The target is a DUF4242 domain-containing protein from Actinomycetes.

Target sequence: MPRFMDFHDHLQLPPEAIADIGAGARDGATDAYGVRQVELYHNPEGKVWCVLEAPDEDAVRKHHAALDVPCGHVHRVESLM

Starting nanobody, numbered sequentially along the chain: QVQLQESGGGLVQAGGSLRLSCAASGRTFSNYAVGWFRQAPGKEREFVATVNRSGSTTVYADFVKGRFTLSRDNAKNMVYLQMNSLKPEDTAVYYCGAARLMWRYDDPERYDYWGQGTQVTVSS

This is the structural model for those sequences.
Amino acid sequence: MPRFMDFHDHLQLPPEAIADIGAGARDGATDAYGVRQVELYHNPEGKVWCVLEAPDEDAVRKHHAALDVPCGHVHRVESLM
Amino acid sequence: QVQLQESGGGLVQAGGSLRLSCAASGRTFSNYAVGWFRQAPGKEREFVATVNRSGSTTVYADFVKGRFTLSRDNAKNMVYLQMNSLKPEDTAVYYCGAARLMWRYDDPERYDYWGQGTQVTVSS
Repeated sequence: MPRFMDFHDHLQLPPEAIADIGAGARDGATDAYGVRQVELYHNPEGKVWCVLEAPDEDAVRKHHAALDVPCGHVHRVESLM
Repeated sequence: QVQLQESGGGLVQAGGSLRLSCAASGRTFSNYAVGWFRQAPGKEREFVATVNRSGSTTVYADFVKGRFTLSRDNAKNMVYLQMNSLKPEDTAVYYCGAARLMWRYDDPERYDYWGQGTQVTVSS
């Protein structure tokens, strides 16, 4: 499954909604577009980095649209480890 | 604090149509995704359809493919489920539920608020 990374300068969701995404990711949940949250990072400034598995970039963009979250640049990535 | 009330259920012949409504009280309804579930006697509550907060994205269960249409009007605090080509298998109590997020949309445990349900009966 292709892996994608994106960045949010500020994720416009309530903290409890972000926690729900994290819980679903730990359970291995996928959304209607086949998108699975692999990693979800944040820092003290409120910036968020997402690592997603998805069939393609269009699925990632639909995933964000369904959450009513703006979607910026989406990068296809692979691990070097 | 969202209170939900379903309406529009009733008795209809197979092949007929009904429109269910989910009316919300509370000024924060537009902050919630809304899902429809149904429950027949002796069965578990089953996912029918959900719509995100803005109304821009809808997801449907496979068994309603092409027959049901879900929409919302945030100005009126209303969600509508148009049900066409109804079958006896669609007989159930239909519930609307509200969740903060359209994530795990088919899991009823993700919905924080529920209506009391409206009965839909489809005769053969």

All structures and binding effects described here are computed, and would need to be confirmed by experiment.

## Mutant 1: R53K, T57D, W103F

With R53K, T57D and W103F, predicted binding weakens relative to the starting design, which remains the reference. There, binder Arg53 forms a salt bridge with target Asp68, Thr57 rests on target Ala66, and Trp103 lies against target Asp20, Ile21, Gly24 and His63. Phenylalanine cannot make tryptophan's hydrogen bond to the Asp20 backbone, but the mutant has no reliable modelled placement, and no single mutation can be blamed.

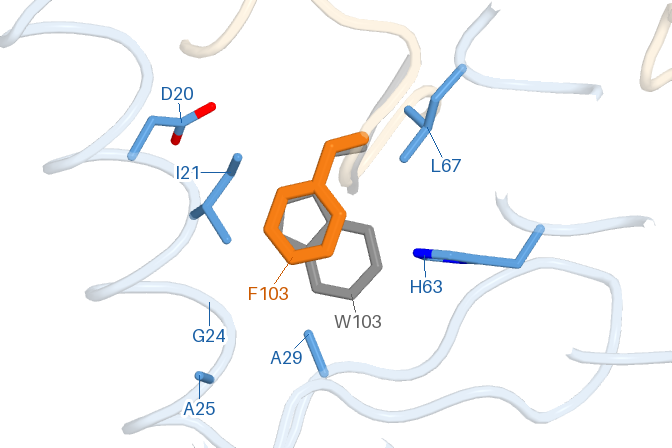
W103F near target Asp20, Ile21 and His63, with the old side chain gray, the new one orange and target residues blue. Only one of the repeated predictions is pictured each time, with dashes for its possible hydrogen bonds; only those that persist from model to model count as bonds in the text.

## Mutant 2: R110Y

Binding to the target under R110Y is predicted to be preserved. Binder Arg110, in CDR3, only grazes target Asp20, and tyrosine finds no lasting contact. Binder Trp103 also loses its hydrogen bond to the Asp20 backbone, apparently at little cost. The mutation is not kept.

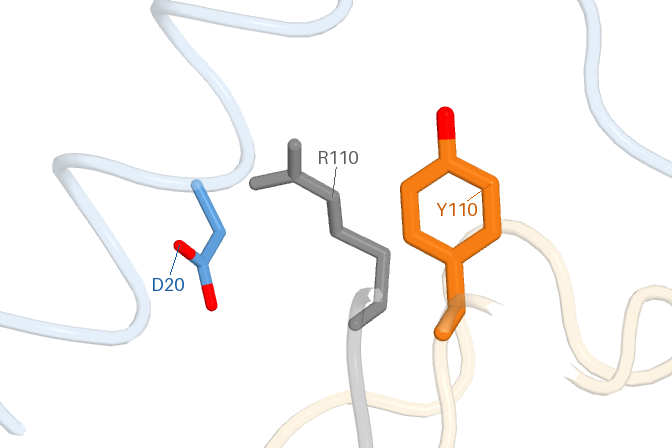
R110Y beside target Asp20.

## Mutant 3: S56G, R100W, L101R

For S56G, R100W and L101R, computed binding is lower, and the reference stands. Binder Ser56 and Arg100 scarcely reach the target, whereas Leu101 sits among target Leu13, Ala17, Ile21 and Leu67. A charge in that nonpolar patch is a plausible liability, although the mutations are not separated and the new arrangement is uncertain.

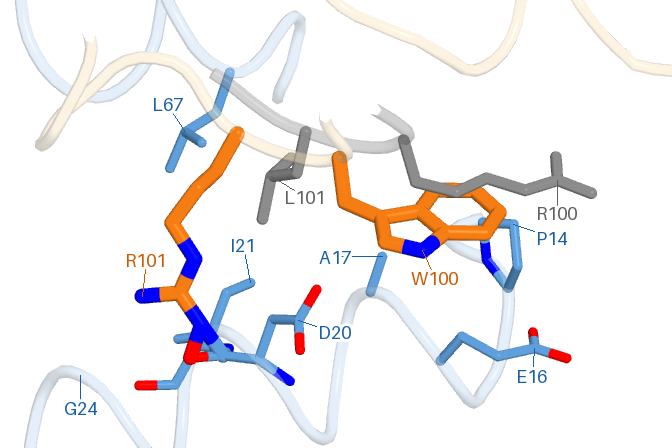
L101R and R100W near target Pro14, Ala17, Ile21 and Leu67.

## Mutant 4: S56Q, L101E, R104P

Consider S56Q, L101E and R104P, which together greatly worsen predicted binding and are discarded. Glutamate brings charge to the nonpolar site of binder Leu101, while proline removes the salt bridge from Arg104 to target Asp27 and restricts the CDR3 backbone. Either could contribute, but there is no dependable model of the new contacts.

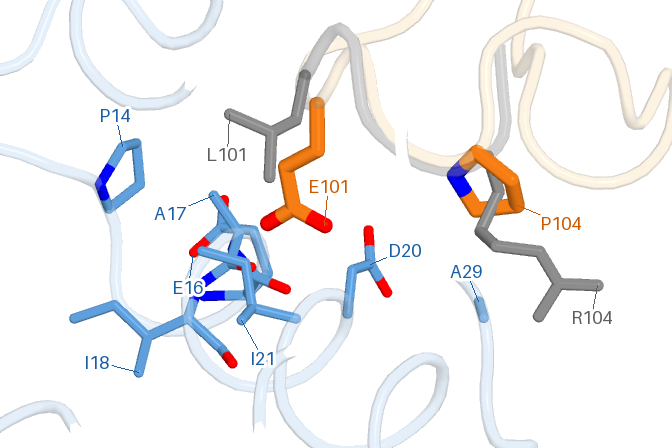
L101E and R104P laid onto the reference pose, near target Ala17, Ile21 and Ala29.

## Mutant 5: R104N

With R104N alone, modelled binding weakens, so arginine stays. Binder Arg104 pairs with target Asp27 and touches Ala29, whereas the mutant cannot be placed with confidence. Asparagine is shorter and neutral, suggesting that reach and positive charge matter in this pose.

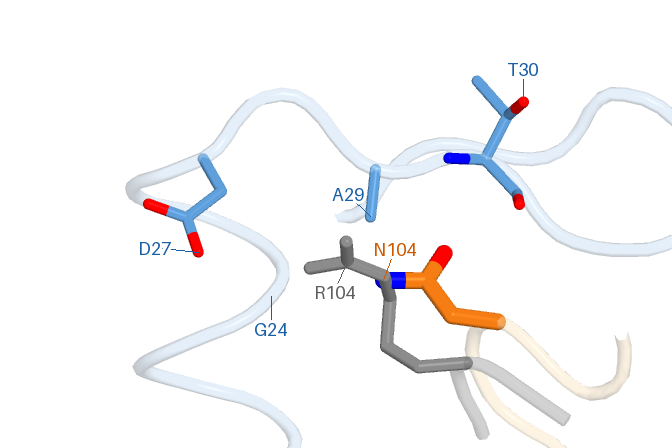
R104N near target Asp27 and Ala29.

## Mutant 6: R53N, L101F, R104L

Binding under R53N, L101F and R104L is predicted to be severely impaired, and the reference is unchanged. The binder gives up the arginines that pair with target Asp68 and Asp27, and carries a bulkier residue at position 101. Losing both salt bridges may explain the decline, but the mutant's geometry is unresolved.

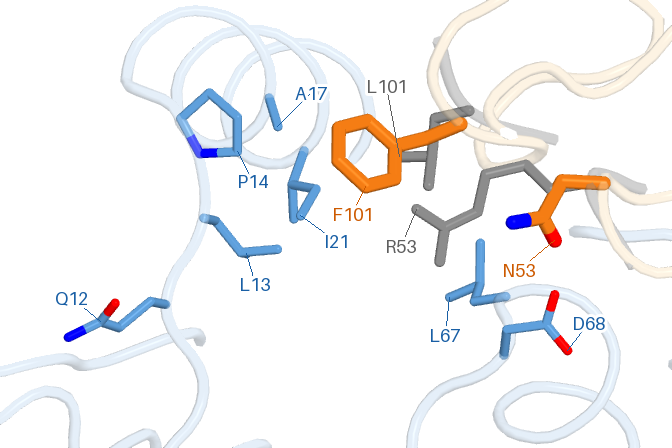
R53N and L101F near target Leu13, Ile21, Leu67 and Asp68.

## Mutant 7: T57A

For T57A, predicted binding is much higher, and this mutant becomes the reference. Alanine keeps the CDR2 contact that threonine makes with target Ala66, and binder Trp103 gains a contact with target Ala29. A small side chain with no hydroxyl to bury may let the loop settle more comfortably, though these modest changes do not fully explain so large a gain.

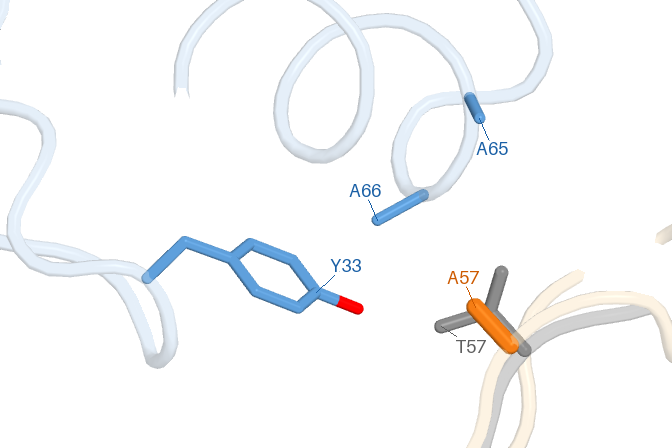
T57A beside target Tyr33, Ala65 and Ala66.

## Mutant 8: W103I

Consider W103I, which sharply worsens computed binding and is not retained. Binder Trp103 spans target Asp20, Ile21, Gly24, Ala29, His63 and Leu67, and hydrogen-bonds to the Asp20 backbone. Isoleucine keeps only the packing against Asp20, Ile21 and Leu67, and binder Arg104 loses touch with target Ala29. In this pose, the smaller side chain seems unable to cover the surface that the indole occupies.

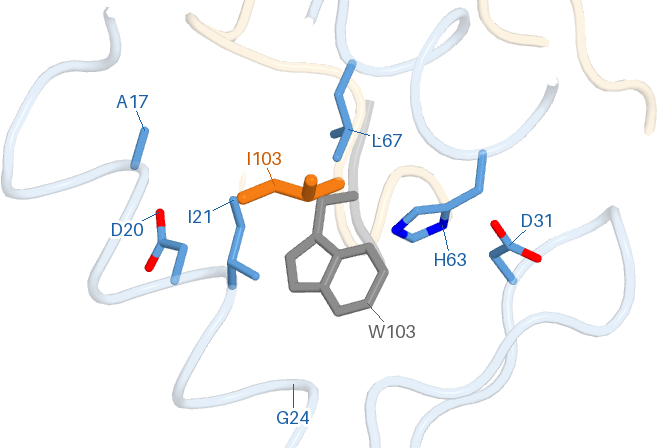
W103I among target Asp20, Ile21, His63 and Leu67.

## Mutant 9: R104E

With R104E, predicted binding weakens greatly, and the reference holds. Binder Arg104 now bridges target Asp20 and Asp27, whereas glutamate keeps only a contact with target Ala29. Binder Trp103 also loses its hydrogen bond, and a new salt bridge from binder Arg100 to target Asp20 evidently fails to compensate. Reversing the charge beside two aspartates is the likely cause.

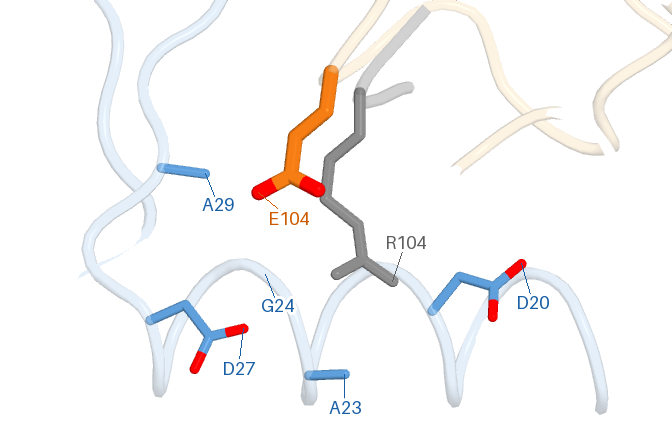
R104E near target Asp20, Asp27 and Ala29.

## Mutant 10: L101T, W103I, R104L

Binding under L101T, W103I and R104L is predicted to improve, and all three are carried forward. The pose shifts. Position 101 exchanges nonpolar packing for a threonine hydrogen bond to target Asp20, and binder Ile103 lies against target Asp31 and Leu67. Binder Leu104, without arginine's salt bridges, contacts target Tyr33 and Ala66 and forms a main-chain hydrogen bond with Ala32. In CDR2, Ser56 gains a hydrogen bond to target Asp68 as Asn52 loses one.

W103I is unfavorable alone, and R104L appears in an earlier unfavorable combination. Their value here probably depends on the new pose, and no one mutation can take the credit.

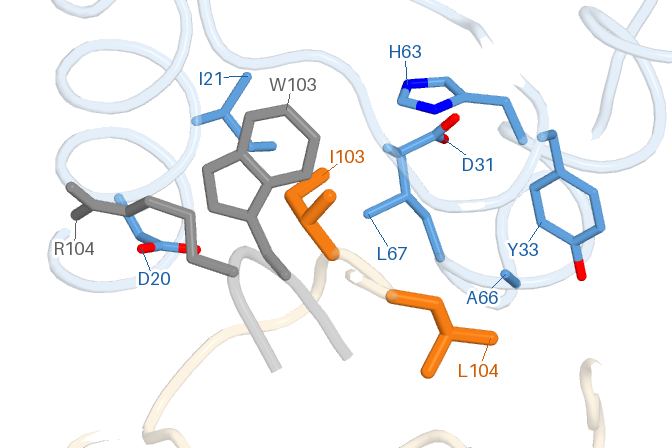
W103I and R104L near target Asp31, Tyr33, Ala66 and Leu67.

## Mutant 11: S56D

For S56D, computed binding is steady, and serine is retained. Aspartate puts a negative charge close to target Asp68, and the hydrogen bonds to that residue from binder Ser56 and Ser54 both disappear. The contacts would suggest a penalty; exposure to solvent may soften it.

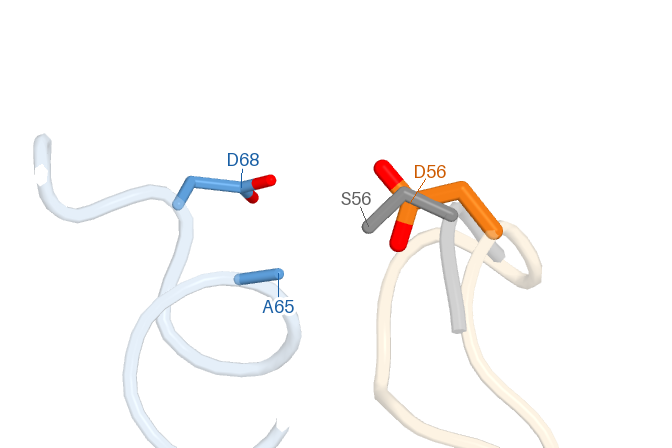
S56D beside target Ala65 and Asp68.

## Mutant 12: S54Y

Consider S54Y, which leaves predicted binding about the same and is not adopted. Tyrosine leans against target Asp68 in place of serine's hydrogen bond, and binder Ser56 loses its own bond there. Either the packing compensates or those bonds contribute little.

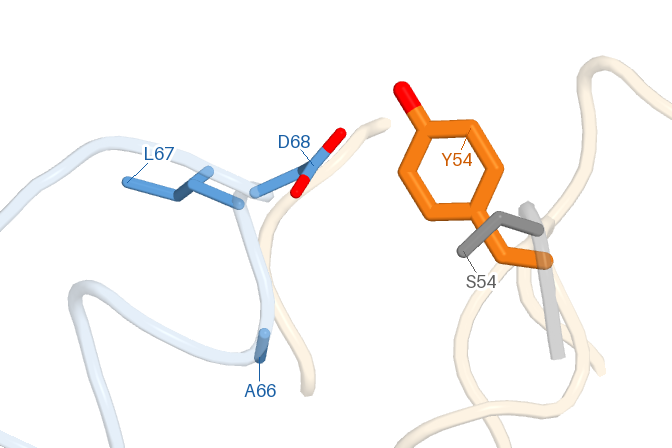
S54Y near target Leu67 and Asp68.

## Mutant 13: S56L

With S56L, modelled binding holds steady, and the reference stays. Leucine makes no persistent contact, and neither position 54 nor 56 of the binder now bonds to target Asp68. Since nothing visibly replaces them, these hydrogen bonds appear dispensable.

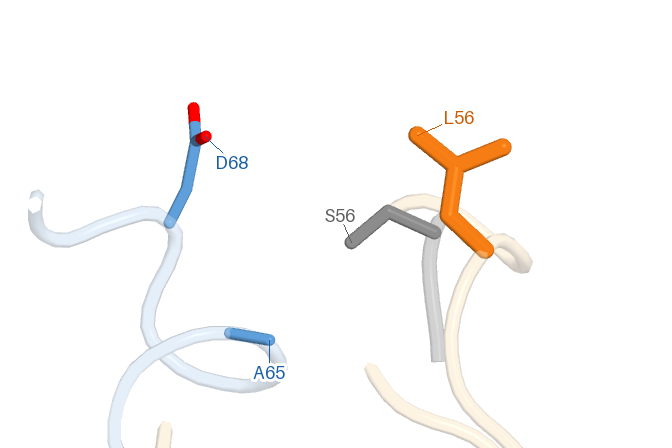
S56L near target Ala65 and Asp68.

## Mutant 14: N52I

Binding under N52I is predicted to be strongly impaired, so asparagine stays. Binder Asn52 hydrogen-bonds to the backbone of target Ala66, which isoleucine can only rest against. Binder Leu104 also loses contact with Ala66, and Ser54 and Ser56 release target Asp68. Because losing the serine bonds is tolerated elsewhere, the missing asparagine bond, or poor accommodation of a branched side chain, is the likelier cause.

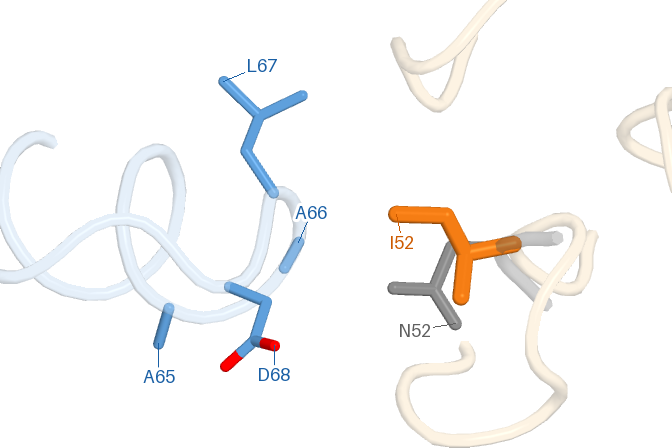
N52I beside target Ala66 and Asp68.

## Mutant 15: D106Y

For D106Y, predicted binding is lower, and the mutation is dropped. Binder Asp106 touches target Ala32, while tyrosine extends over Thr30 and Asp31 as well. The contacts do not explain the decline, a reminder that covering more surface need not help.

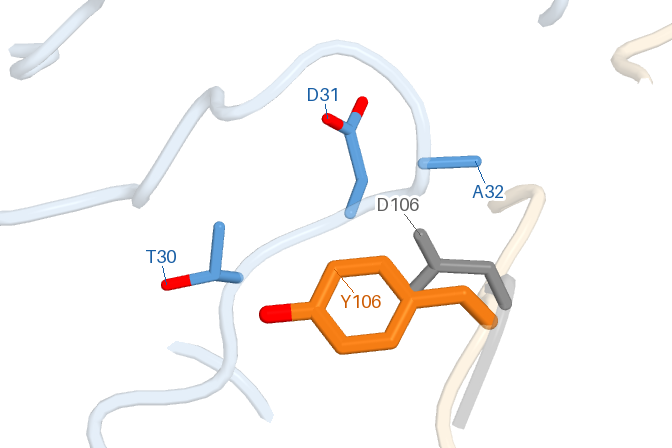
D106Y near target Thr30, Asp31 and Ala32.

## Mutant 16: M102F

Consider M102F, which improves computed binding and gives a new reference. Binder Met102 touches target Ala17 and Leu67; phenylalanine instead covers target Pro14, Glu16, Ala17 and Asp20, keeping its backbone hydrogen bond to Asp20. The flat ring plausibly fits the start of this helix better than a flexible chain. Binder Arg53 also gains a salt bridge with target Glu16, which may contribute, while Ser54 and Leu104 lose contacts with target Asp68 and Ala66, respectively.

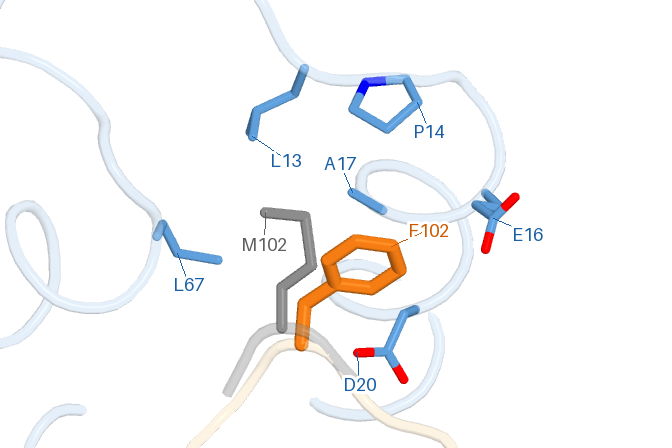
M102F near target Pro14, Glu16, Ala17 and Asp20.

## Mutant 17: L104I

With L104I, predicted binding holds steady, and leucine remains. Both isomers contact target Tyr33 and make the main-chain hydrogen bond with Ala32, so the position of the branch seems unimportant. Binder Ser54 regains its bond to target Asp68 without evident benefit.

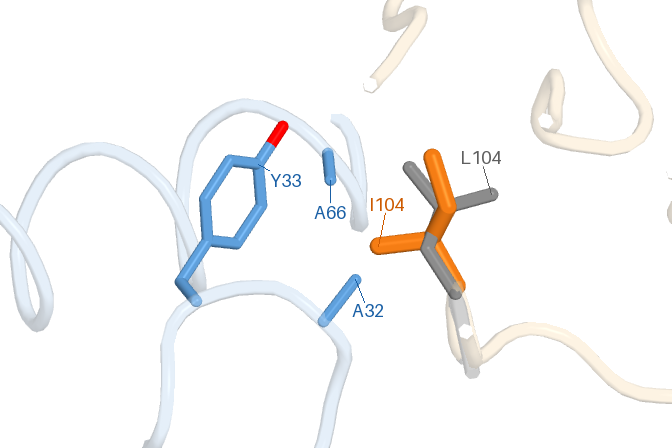
L104I beside target Ala32, Tyr33 and Ala66.

## Mutant 18: T101L, L104N, Y105P

Binding under T101L, L104N and Y105P is expected to be severely impaired, and none is kept. Leucine cannot reproduce threonine's hydrogen bond to target Asp20, asparagine offers a polar group where leucine meets target Tyr33, and proline removes the aromatic ring lying along target Ala29, Thr30 and Asp31. Any of these could matter, as the mutant has no trustworthy pose and the mutations are not tested separately.

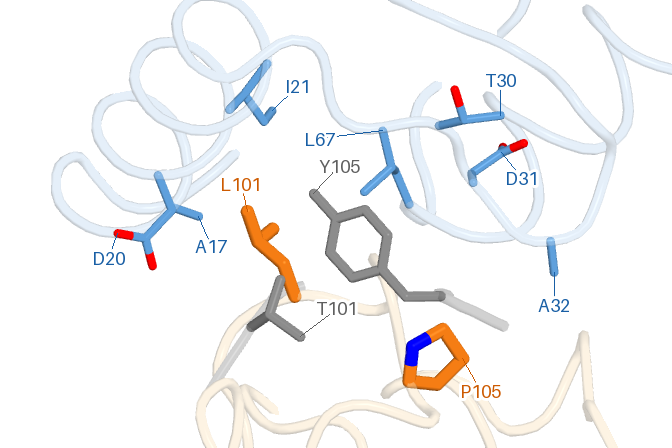
T101L and Y105P near target Asp20, Thr30 and Asp31.

## Mutant 19: R53H

For R53H, computed binding is lower, and arginine is retained. The salt bridge from binder Arg53 to target Glu16 gives way to a glancing contact with target Asp68. Histidine is shorter and mostly uncharged at neutral pH, which probably prevents it from sustaining that pairing.

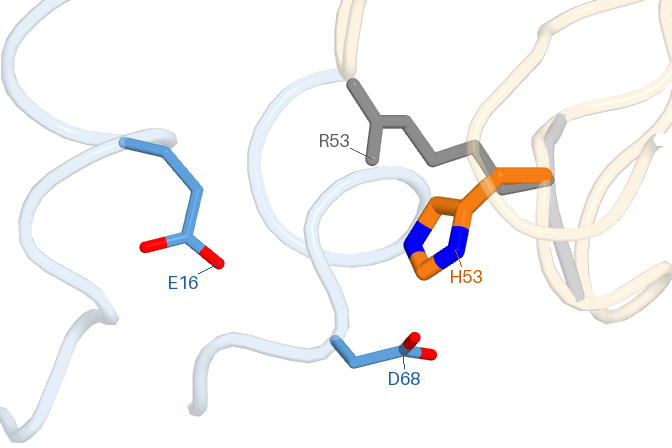
R53H with target Glu16 and Asp68.

## What the target wants from a binder

The best design overall is mutant 16, which carries T57A, L101T, M102F, W103I and R104L. Its interface is modelled with confidence, and its predicted binding is far better than that of the starting nanobody.

Final sequence: QVQLQESGGGLVQAGGSLRLSCAASGRTFSNYAVGWFRQAPGKEREFVATVNRSGSATVYADFVKGRFTLSRDNAKNMVYLQMNSLKPEDTAVYYCGAARTFILYDDPERYDYWGQGTQVTVSS

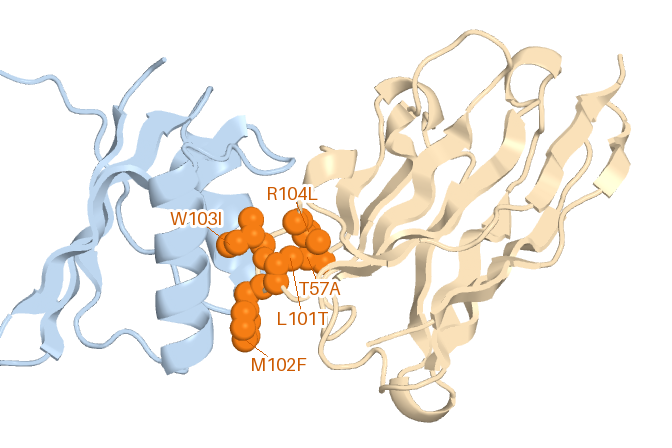
The final complex, with the target pale blue, the binder pale orange and the side chains that differ from the start as orange spheres.

The predictions favor a CDR3 that engages both the target helix around Asp20 and the loop from Ala29 to Tyr33. At the helix, the binder presents a hydrogen-bonding threonine at 101 and an aromatic ring at 102. Along the loop, it presents isoleucine at 103, leucine or isoleucine at 104, tyrosine at 105 and aspartate at 106, while Arg110 pairs with target Asp27. Support for the residues at 101, 103 and 105 comes from contacts and combined mutations, and position 110 is untested in this pose.

In CDR2, the predictions favor asparagine at 52 for the backbone of target Ala66, a long positive side chain at 53 for target Glu16, and a small alanine at 57. Binder positions 54 and 56 tolerate varied side chains.

They disfavor isoleucine at 52, histidine at 53 and tyrosine at 106. They also caution against treating binder positions 101, 103 and 104 independently: leucine, tryptophan and arginine suit the starting pose, whereas threonine, isoleucine and leucine together suit the shifted one.